# Antibody changes at an acidic surface of a Giardia ubiquitin-like domain

A phenylalanine in a short helix, followed by a run of alternating aspartates and leucines, distinguishes this site on a ubiquitin-like domain-containing protein from Giardia intestinalis. The binder is an antibody Fv. All structures are modeled, and every statement about binding is a prediction drawn from scoring those models, not a measurement.

Target sequence: MLYILVKRDKDSYYLLVDPAERVDSICRILGRLIGNDPQDIQLLLNGQPIDADLGIFDLDLDEYSTVTYKLRTIVSHDAEMKPVYEYI

Starting design: VH: QVQLKQSDAELVKPGASVKISCKASGYTDTDPRSHWVKQKPEQGLDWIGYIRDENGIKKYNEKFKDKVTLTADKSSSTASMHLNSLTSEDSAVYFCKRRIVSIRYWGQGTTLTVSS VL: DILMTQSHKFMSTSVGDRVSITCKASQDIKMAFAWYQQKPGRSPKVLIYSASRRSTGVPDRFTGSGSGTDFTLTISNVQSEDLTDYFCQQYYRFPFTFGVGTKLELK

Structure prediction before any mutation:
Amino acid sequence: MLYILVKRDKDSYYLLVDPAERVDSICRILGRLIGNDPQDIQLLLNGQPIDADLGIFDLDLDEYSTVTYKLRTIVSHDAEMKPVYEYI
Amino acid sequence: QVQLKQSDAELVKPGASVKISCKASGYTDTDPRSHWVKQKPEQGLDWIGYIRDENGIKKYNEKFKDKVTLTADKSSSTASMHLNSLTSEDSAVYFCKRRIVSIRYWGQGTTLTVSS
Amino acid sequence: DILMTQSHKFMSTSVGDRVSITCKASQDIKMAFAWYQQKPGRSPKVLIYSASRRSTGVPDRFTGSGSGTDFTLTISNVQSEDLTDYFCQQYYRFPFTFGVGTKLELK
Repeated sequence: MLYILVKRDKDSYYLLVDPAERVDSICRILGRLIGNDPQDIQLLLNGQPIDADLGIFDLDLDEYSTVTYKLRTIVSHDAEMKPVYEYI
Repeated sequence: QVQLKQSDAELVKPGASVKISCKASGYTDTDPRSHWVKQKPEQGLDWIGYIRDENGIKKYNEKFKDKVTLTADKSSSTASMHLNSLTSEDSAVYFCKRRIVSIRYWGQGTTLTVSS
Repeated sequence: DILMTQSHKFMSTSVGDRVSITCKASQDIKMAFAWYQQKPGRSPKVLIYSASRRSTGVPDRFTGSGSGTDFTLTISNVQSEDLTDYFCQQYYRFPFTFGVGTKLELK
């Protein structure tokens, strides 16, 4: 098990994660805490988006690592009536 | 693009010490770990350890803890490996590497030759 | 320490063939496993990470499979540039460890 710091603006959470899991497990844990659908959470490391299907072991994290996140929201719909998202 | 440039090949005598450096360029994030790996000719790789560039926290493979000292200088984006009390068993190519999300970056390698 | 065993130091093949290189971990490492290719005088290149995910720019003829303790790199339609060295690695727990390598040679 690994503690990581997950931050957005002034909000910070220390999450206990299982490194044997995929990154989407972080989104699920965080989503429960902040009341968001995990699919609306984009995690970033070193300013780069993290694919939710990556293994947590692939991120080379330790207890001093900081992960950031953005939240997506619907801002419009395209010509096929599919949602267009913005990350904030 | 991120590049890791290592110091030049070294030819040294037994008993001496050497410092191998690894300078990162094209990198904008402040929190990577620099890993070090040893490769002897026609052999696999040995993981030596890592240093966290931001705060100098490090972890050693037990088999290298008395041979190797890792340091990092954040202001110059340079991680370094100091090897002491050199013997012919230390002759190898040494690599630094970093992992940024899904991309794995390796330095070009530094050949160390310990010869009488 | 977790021992990574590649049972064949050398394997012979022909261009166009299908070859499989195996690696066994001494304990369960889940999917914290990578395959590397190394050409003479060059740095290692990661082919596969997370046991089965191809690294960017790696041709799809390279396929990784397995989990736990038994891992396989399969090269379909072998090309002449594939005739080089392959290493496995675990990154499940420290110290990270590597197999001794398998050299793929022309038959």

The prefixes H: and L: mark the antibody's heavy and light chains, and unprefixed residues belong to the target. Numbering is sequential along each chain and follows no antibody scheme.

Initially, the light chain surrounds Phe57 and Asp58, while heavy-chain arginines form salt bridges with Asp58, Asp60 and Asp62. Each variant is built on and compared with the current lead, which begins as the starting design.

## 1. L:A32L and L:Y91V

With L:A32L and L:Y91V, predicted affinity falls sharply. In the current lead, both original residues rest against Phe57, and L:Tyr91 also hydrogen-bonds to Asp58. Valine cannot make that bond, and leucine may crowd the phenyl ring, but the variant has no reliable binding pose to confirm either effect.

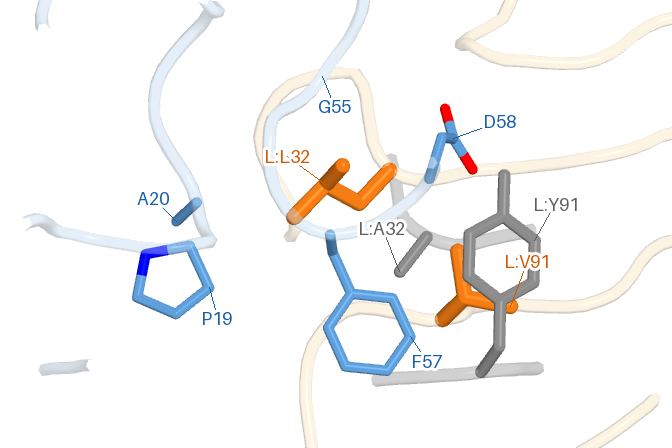
L:Y91V and L:A32L near Phe57 and Asp58, with old side chains in gray, new ones in orange and target residues in blue. Throughout, dashed lines are the polar contacts of just the one model drawn; a bond that most other predictions lack is treated as absent in the text.

## 2. H:R52A, H:N55I and L:S50H

The combination of H:R52A, H:N55I and L:S50H ranks much worse. Alanine removes an arginine that pairs with Asp62, lies against Tyr64 and hydrogen-bonds to Ser65. Histidine replaces a small hydrogen-bond partner of Asp58, while H:Asn55 only grazes Tyr64. The new pose is uncertain, so the lost polar contacts are only a likely cause.

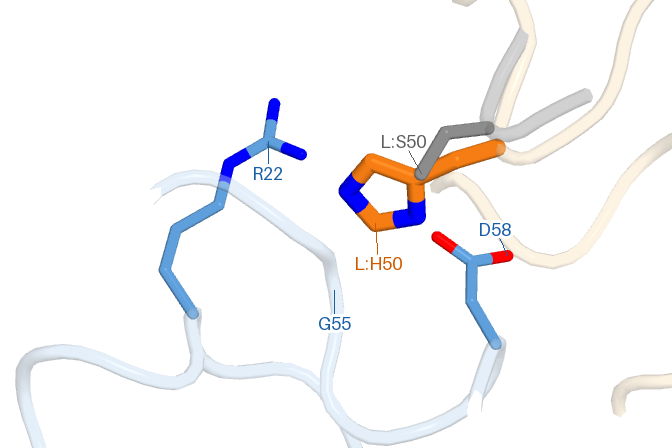
L:S50H near Arg22, Gly55 and Asp58, with the variant overlaid on the earlier design's pose.

## 3. H:I57V, L:M31W and L:Y49P

Predicted affinity is higher with H:I57V, L:M31W and L:Y49P. In CDR-L1, a methionine that merely brushes Arg22 becomes a tryptophan that covers Ala20, Gly55, Phe57 and Asp58 and hydrogen-bonds to the Ala20 backbone. Its broad ring plausibly outweighs the loss of framework L:Tyr49 against Leu54 and Asp58, although no change is tested alone. H:Val57 keeps the contact with Tyr64, and H:Thr30 now meets Asn46. This variant becomes the current lead.

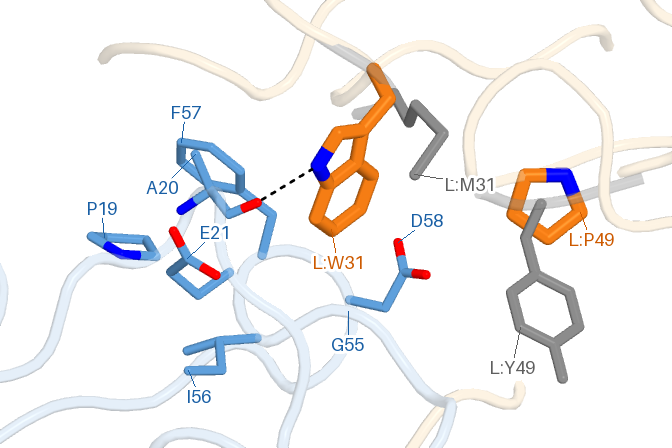
L:M31W and L:Y49P beside Ala20, Gly55, Phe57 and Asp58.

## 4. H:R99I and L:K30Y

The variant carrying H:R99I and L:K30Y is superior by the score. In CDR-H3, isoleucine gives up the arginine's hydrogen bonds to the Phe57 and Asp58 backbone but stays against Asp60, and H:Ser102 gains contact with Asp58. L:Tyr30 lies on Ala20 as the lysine did, and its ring may suit that nonpolar residue better. The contacts do not clearly explain the gain. Both changes are carried forward.

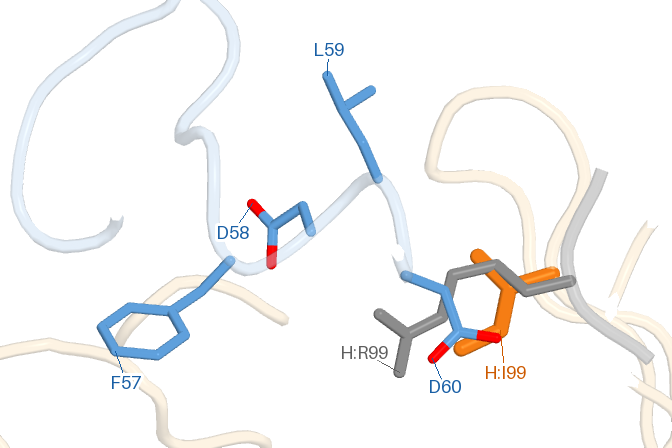
H:R99I beside Phe57, Asp58 and Asp60.

## 5. H:S102R and L:S50L

Together, H:S102R and L:S50L are expected to hurt binding badly. Both serines adjoin Asp58: H:Ser102 fits against it and Leu54, and L:Ser50 hydrogen-bonds to it. Leucine cannot supply that bond, and arginine may be too large despite its complementary charge. No dependable pose emerges.

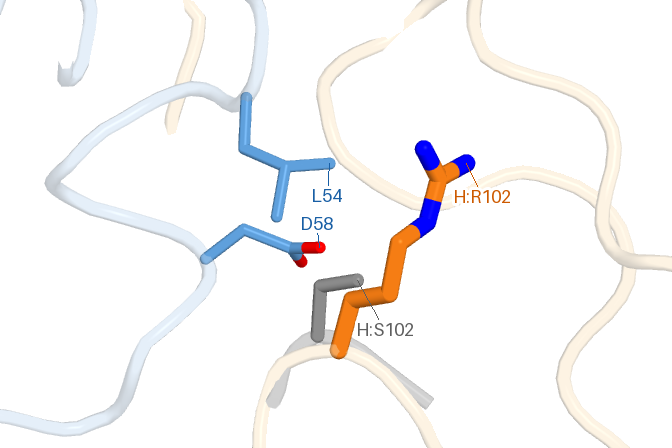
H:S102R near Leu54 and Asp58.

## 6. H:V101K and L:S50R

Predicted affinity is far lower for H:V101K with L:S50R. H:Val101 sits against Leu45 and Gln48, where a lysine charge may be poorly accommodated. Arginine could in principle pair with Asp58, but it is much longer than the serine it replaces. The model cannot place this variant with confidence.

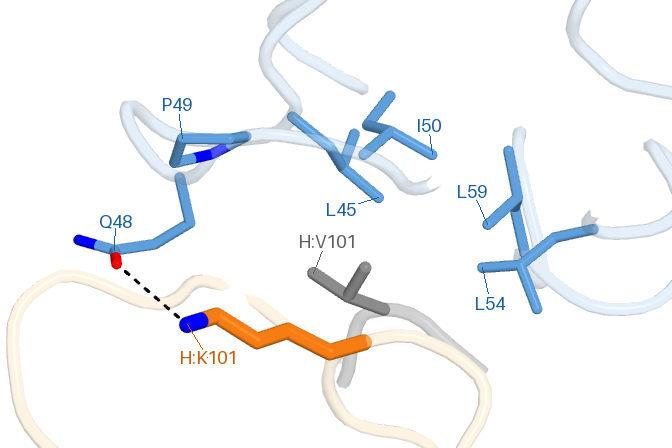
H:V101K near Leu45, Gln48 and Ile50.

## 7. H:N55Y and H:S102M

Introducing H:N55Y and H:S102M makes the design rank much worse. H:Tyr55 settles against Tyr64, and H:Met102 reaches Gln48 and Ile50 in place of Leu54 and Asp58. Polar contacts appear elsewhere, including H:Tyr50 with Asp62 and L:Arg53 with Asp51, but H:Arg33 loses its salt bridges to Asp60 and Asp62. That loss may outweigh the additions.

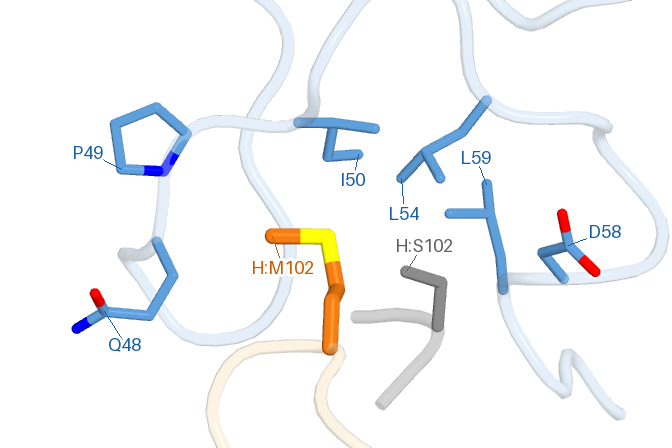
H:S102M among Gln48, Ile50, Leu54 and Asp58.

## 8. H:R33N, H:V101Q and L:W31K

With H:R33N, H:V101Q and L:W31K, predicted affinity falls steeply. Asparagine lacks the charge that pairs H:Arg33 with Asp60 and Asp62, and lysine lacks the ring that covers Ala20, Gly55 and Phe57. Either loss could explain the result. Without a trustworthy pose, the glutamine's effect near Leu45 and Gln48 is unknown.

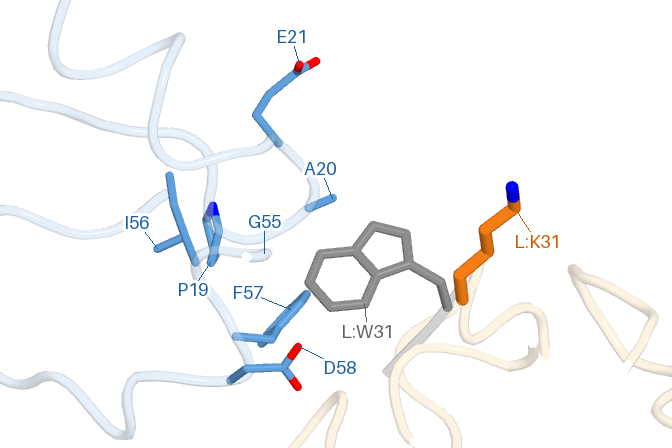
L:W31K near Ala20, Gly55 and Phe57, with the variant superimposed on the earlier design's pose.

## 9. H:R52W, L:S50R and L:Y91R

The set H:R52W, L:S50R and L:Y91R is markedly inferior by the score. Tryptophan cannot reproduce the salt bridge to Asp62, and both light-chain hydrogen-bond partners of Asp58 become arginines. The pose is unresolved, but these would probably crowd an aspartate already paired with H:Arg104.

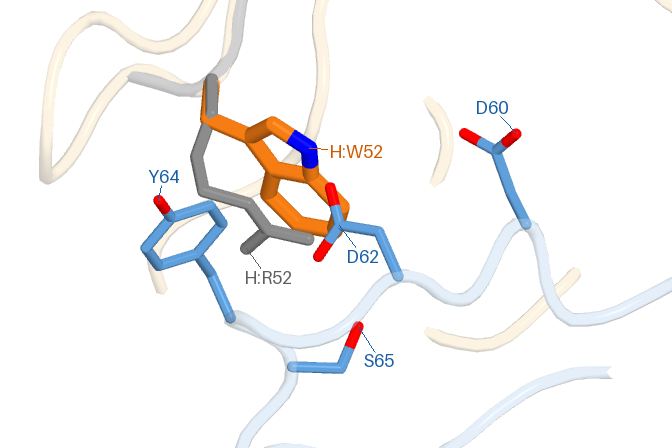
H:R52W near Asp62, Tyr64 and Ser65, with the variant placed on the earlier design's pose.

## 10. H:Y27N, H:S102T and L:Y91A

A large drop in predicted affinity follows H:Y27N, H:S102T and L:Y91A. L:Ala91 only skims Phe57 and loses the tyrosine's contacts with Asp58, while H:Thr102 keeps Leu54 but also leaves Asp58. In addition, L:Trp31 parts from Phe57, and L:Arg53 from the Asp53 backbone. Neither residue at H:27 makes a lasting contact, so weaker enclosure of Phe57 and Asp58 is the likelier cause.

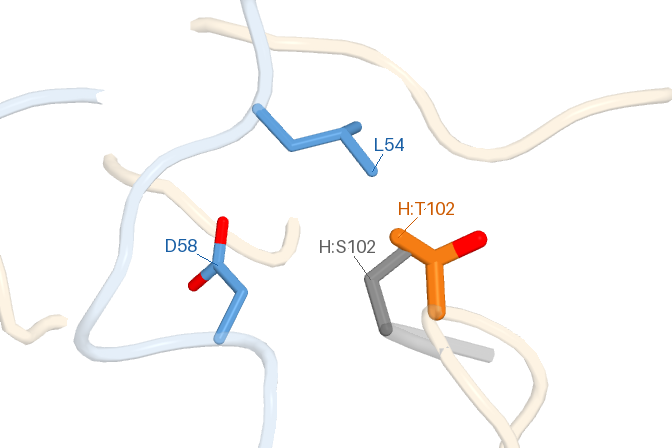
H:S102T beside Leu54 and Asp58.

## 11. H:D31N, H:R33N and L:W31D

Combining H:D31N, H:R33N and L:W31D gives a much lower predicted affinity. H:Asp31 has only marginal contact with Asn46, but the other changes remove the H:Arg33 salt bridges and the tryptophan's cover over Phe57. L:Asp31 also brings negative charge toward an acidic surface. No convincing pose is available to separate these effects.

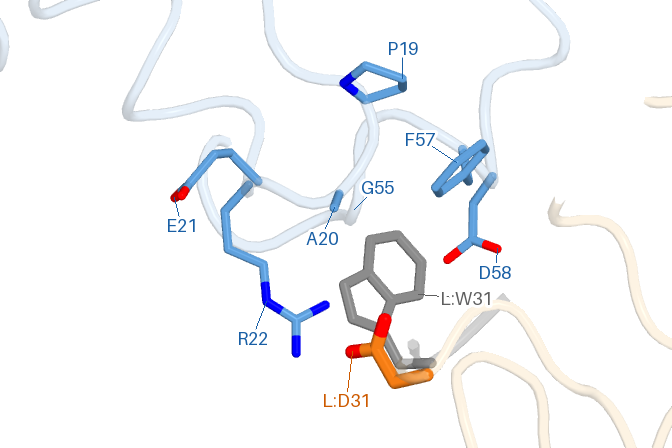
L:W31D near Ala20, Glu21, Phe57 and Asp58, with the variant overlaid on the earlier design's pose.

## 12. H:P32Y and H:V101Q

Predicted affinity rises with H:P32Y and H:V101Q. Where proline makes no sustained contact, H:Tyr32 lies against Asn46 and hydrogen-bonds to it. H:Asp29 and H:Asp31 also close on Asn46, the latter adding a hydrogen bond through its own backbone. H:Gln101 trades the valine's contacts with Leu45 and Gln48 for a hydrogen bond to the Gln48 backbone. H:Arg33 loses its bond to the Asp60 backbone but keeps its salt bridges.

The target's polar loop seems to suit these neutral hydrogen-bonding side chains, and the result suggests that the glutamine was not the main problem in variant 8. Both changes enter the current lead.

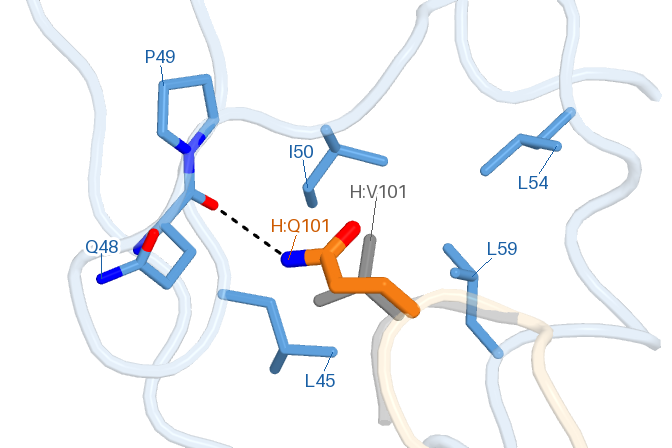
H:V101Q beside Leu45, Gln48 and Pro49.

## 13. H:Y27E and L:Y91W

The pair H:Y27E and L:Y91W ranks far worse. L:Trp91 still contacts Phe57 and Asp58 but lacks the tyrosine's hydrogen bond, suggesting that an aromatic ring alone is insufficient. H:Glu27 loses the tyrosine's faint contact with Asn46 and Gln48. H:Asp29 and H:Asp31 also loosen from Asn46, and H:Asp31 loses a bond to the Thr66 backbone. Either change could be responsible, and the restored bond from H:Arg33 to the Asp60 backbone does not compensate.

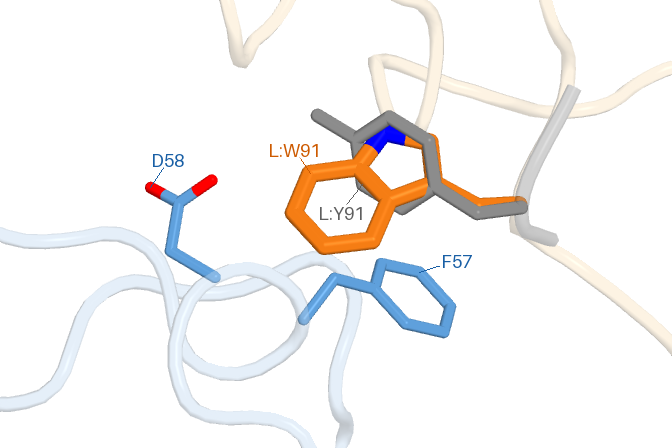
L:Y91W beside Phe57 and Asp58.

## 14. H:R33N, H:S102G and L:Y91K

Applying H:R33N, H:S102G and L:Y91K is expected to hurt considerably. The changes remove the arginine spanning Asp60 and Asp62, the serine side chain beside Leu54 and Asp58, and the tyrosine ring against Phe57. With no credible pose, their individual costs remain unknown.

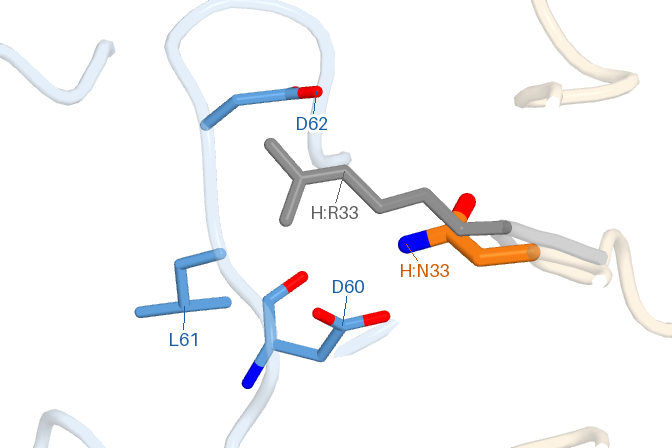
H:R33N near Asp60 and Asp62, with the variant superimposed on the earlier design's pose.

## 15. H:R33N and H:I100Q

For H:R33N with H:I100Q, predicted affinity is much lower. H:Asn33 hydrogen-bonds to Asp60 and its backbone but forms no salt bridge and does not reach Asp62. H:Asp31 loses contacts with Asn46 and Thr66, while H:Tyr50 gains Asp62 and H:Gln101 gains Pro49 and Ile50. Neither residue at H:100 steadily touches the target, so the arginine's charge and reach are probably what is missed, though an indirect effect of H:I100Q remains possible.

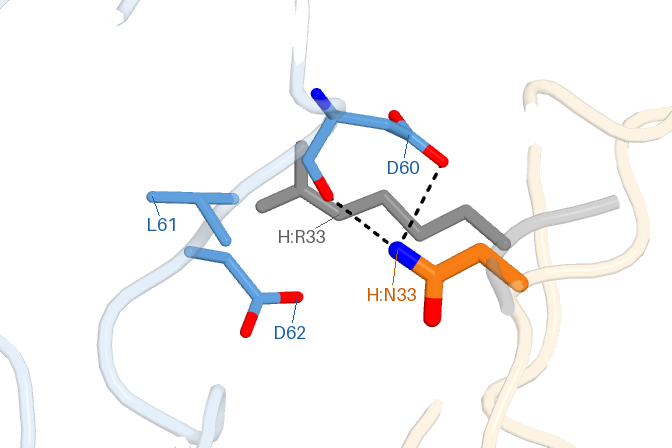
H:R33N beside Asp60 and Asp62.

## 16. H:N55L, H:I99L and L:A32K

By the score, H:N55L with H:I99L and L:A32K is greatly inferior. H:Asn55 is peripheral to Tyr64, and leucine is a modest change from the isoleucine against Asp60. A long, charged lysine in the alanine's place beside Phe57 seems the most disruptive, but the pose is too uncertain to show this.

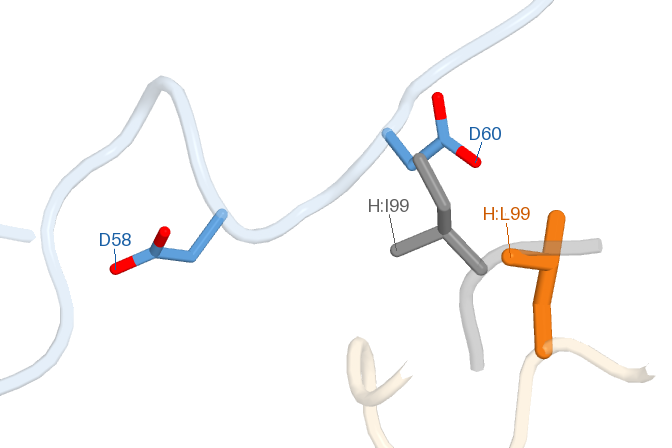
H:I99L near Asp58 and Asp60.

## 17. H:R33P, L:A32W and L:Y92N

Predicted affinity falls a long way with H:R33P, L:A32W and L:Y92N. Proline removes the H:Arg33 salt bridges. Beside Phe57, a small alanine becomes bulky and a contacting tyrosine ring disappears. The model finds no reliable pose, consistent with disruption of both regions.

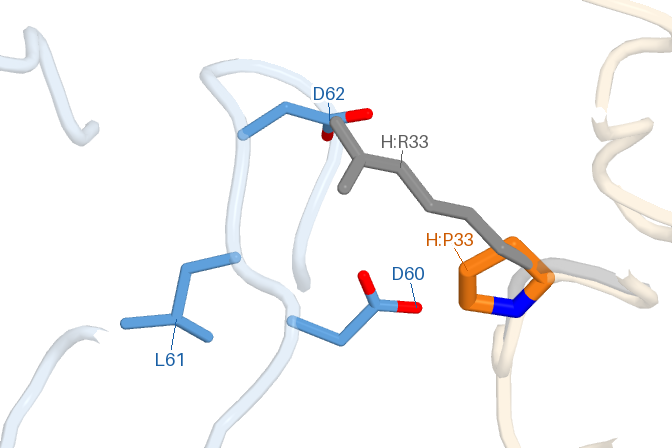
H:R33P near Asp60 and Asp62, with the variant placed on the earlier design's pose.

## The best design and what the target favors

Variant 12 is the best overall. It ranks far better than the starting design, and its interface is predicted with confidence. It carries H:P32Y, H:I57V, H:R99I, H:V101Q, L:K30Y, L:M31W and L:Y49P.

Final design: VH: QVQLKQSDAELVKPGASVKISCKASGYTDTDYRSHWVKQKPEQGLDWIGYIRDENGVKKYNEKFKDKVTLTADKSSSTASMHLNSLTSEDSAVYFCKRIIQSIRYWGQGTTLTVSS VL: DILMTQSHKFMSTSVGDRVSITCKASQDIYWAFAWYQQKPGRSPKVLIPSASRRSTGVPDRFTGSGSGTDFTLTISNVQSEDLTDYFCQQYYRFPFTFGVGTKLELK

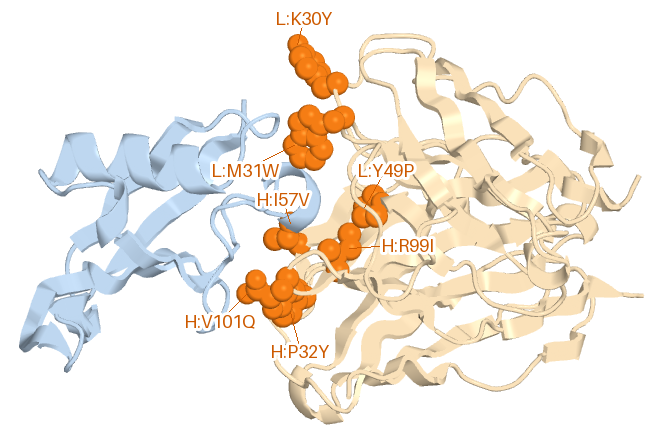
The whole final complex, with the target in pale blue, the binder in pale orange and side chains that differ from the start as orange spheres.

Because changes were always made in groups, preferences at individual positions are inferences. The predictions favor aromatic cover over Phe57 and Ala20 from L:Tyr30, L:Trp31, L:Tyr91 and L:Tyr92, with a small alanine at L:32. Asp58 is best served by the hydroxyls of L:Ser50 and L:Tyr91, a salt bridge from H:Arg104 and a compact serine at H:102.

At Asp60 and Asp62, the models favor keeping H:Arg33 and H:Arg52, supported by H:His35 and nonpolar H:Ile99, with H:Val57 against Tyr64. The Asn46 and Gln48 loop favors neutral hydrogen-bond partners such as H:Tyr32 and H:Gln101, while H:Asp31 links Asn46 to Thr66.

The predictions argue against enlarging L:Ala32, L:Ser50 or H:Ser102, putting a charge at L:31, or replacing L:Tyr91, H:Arg33 or H:Arg52. They also give no support to adding positive charge simply because the site is acidic: every variant that introduces a lysine or arginine ranks far worse.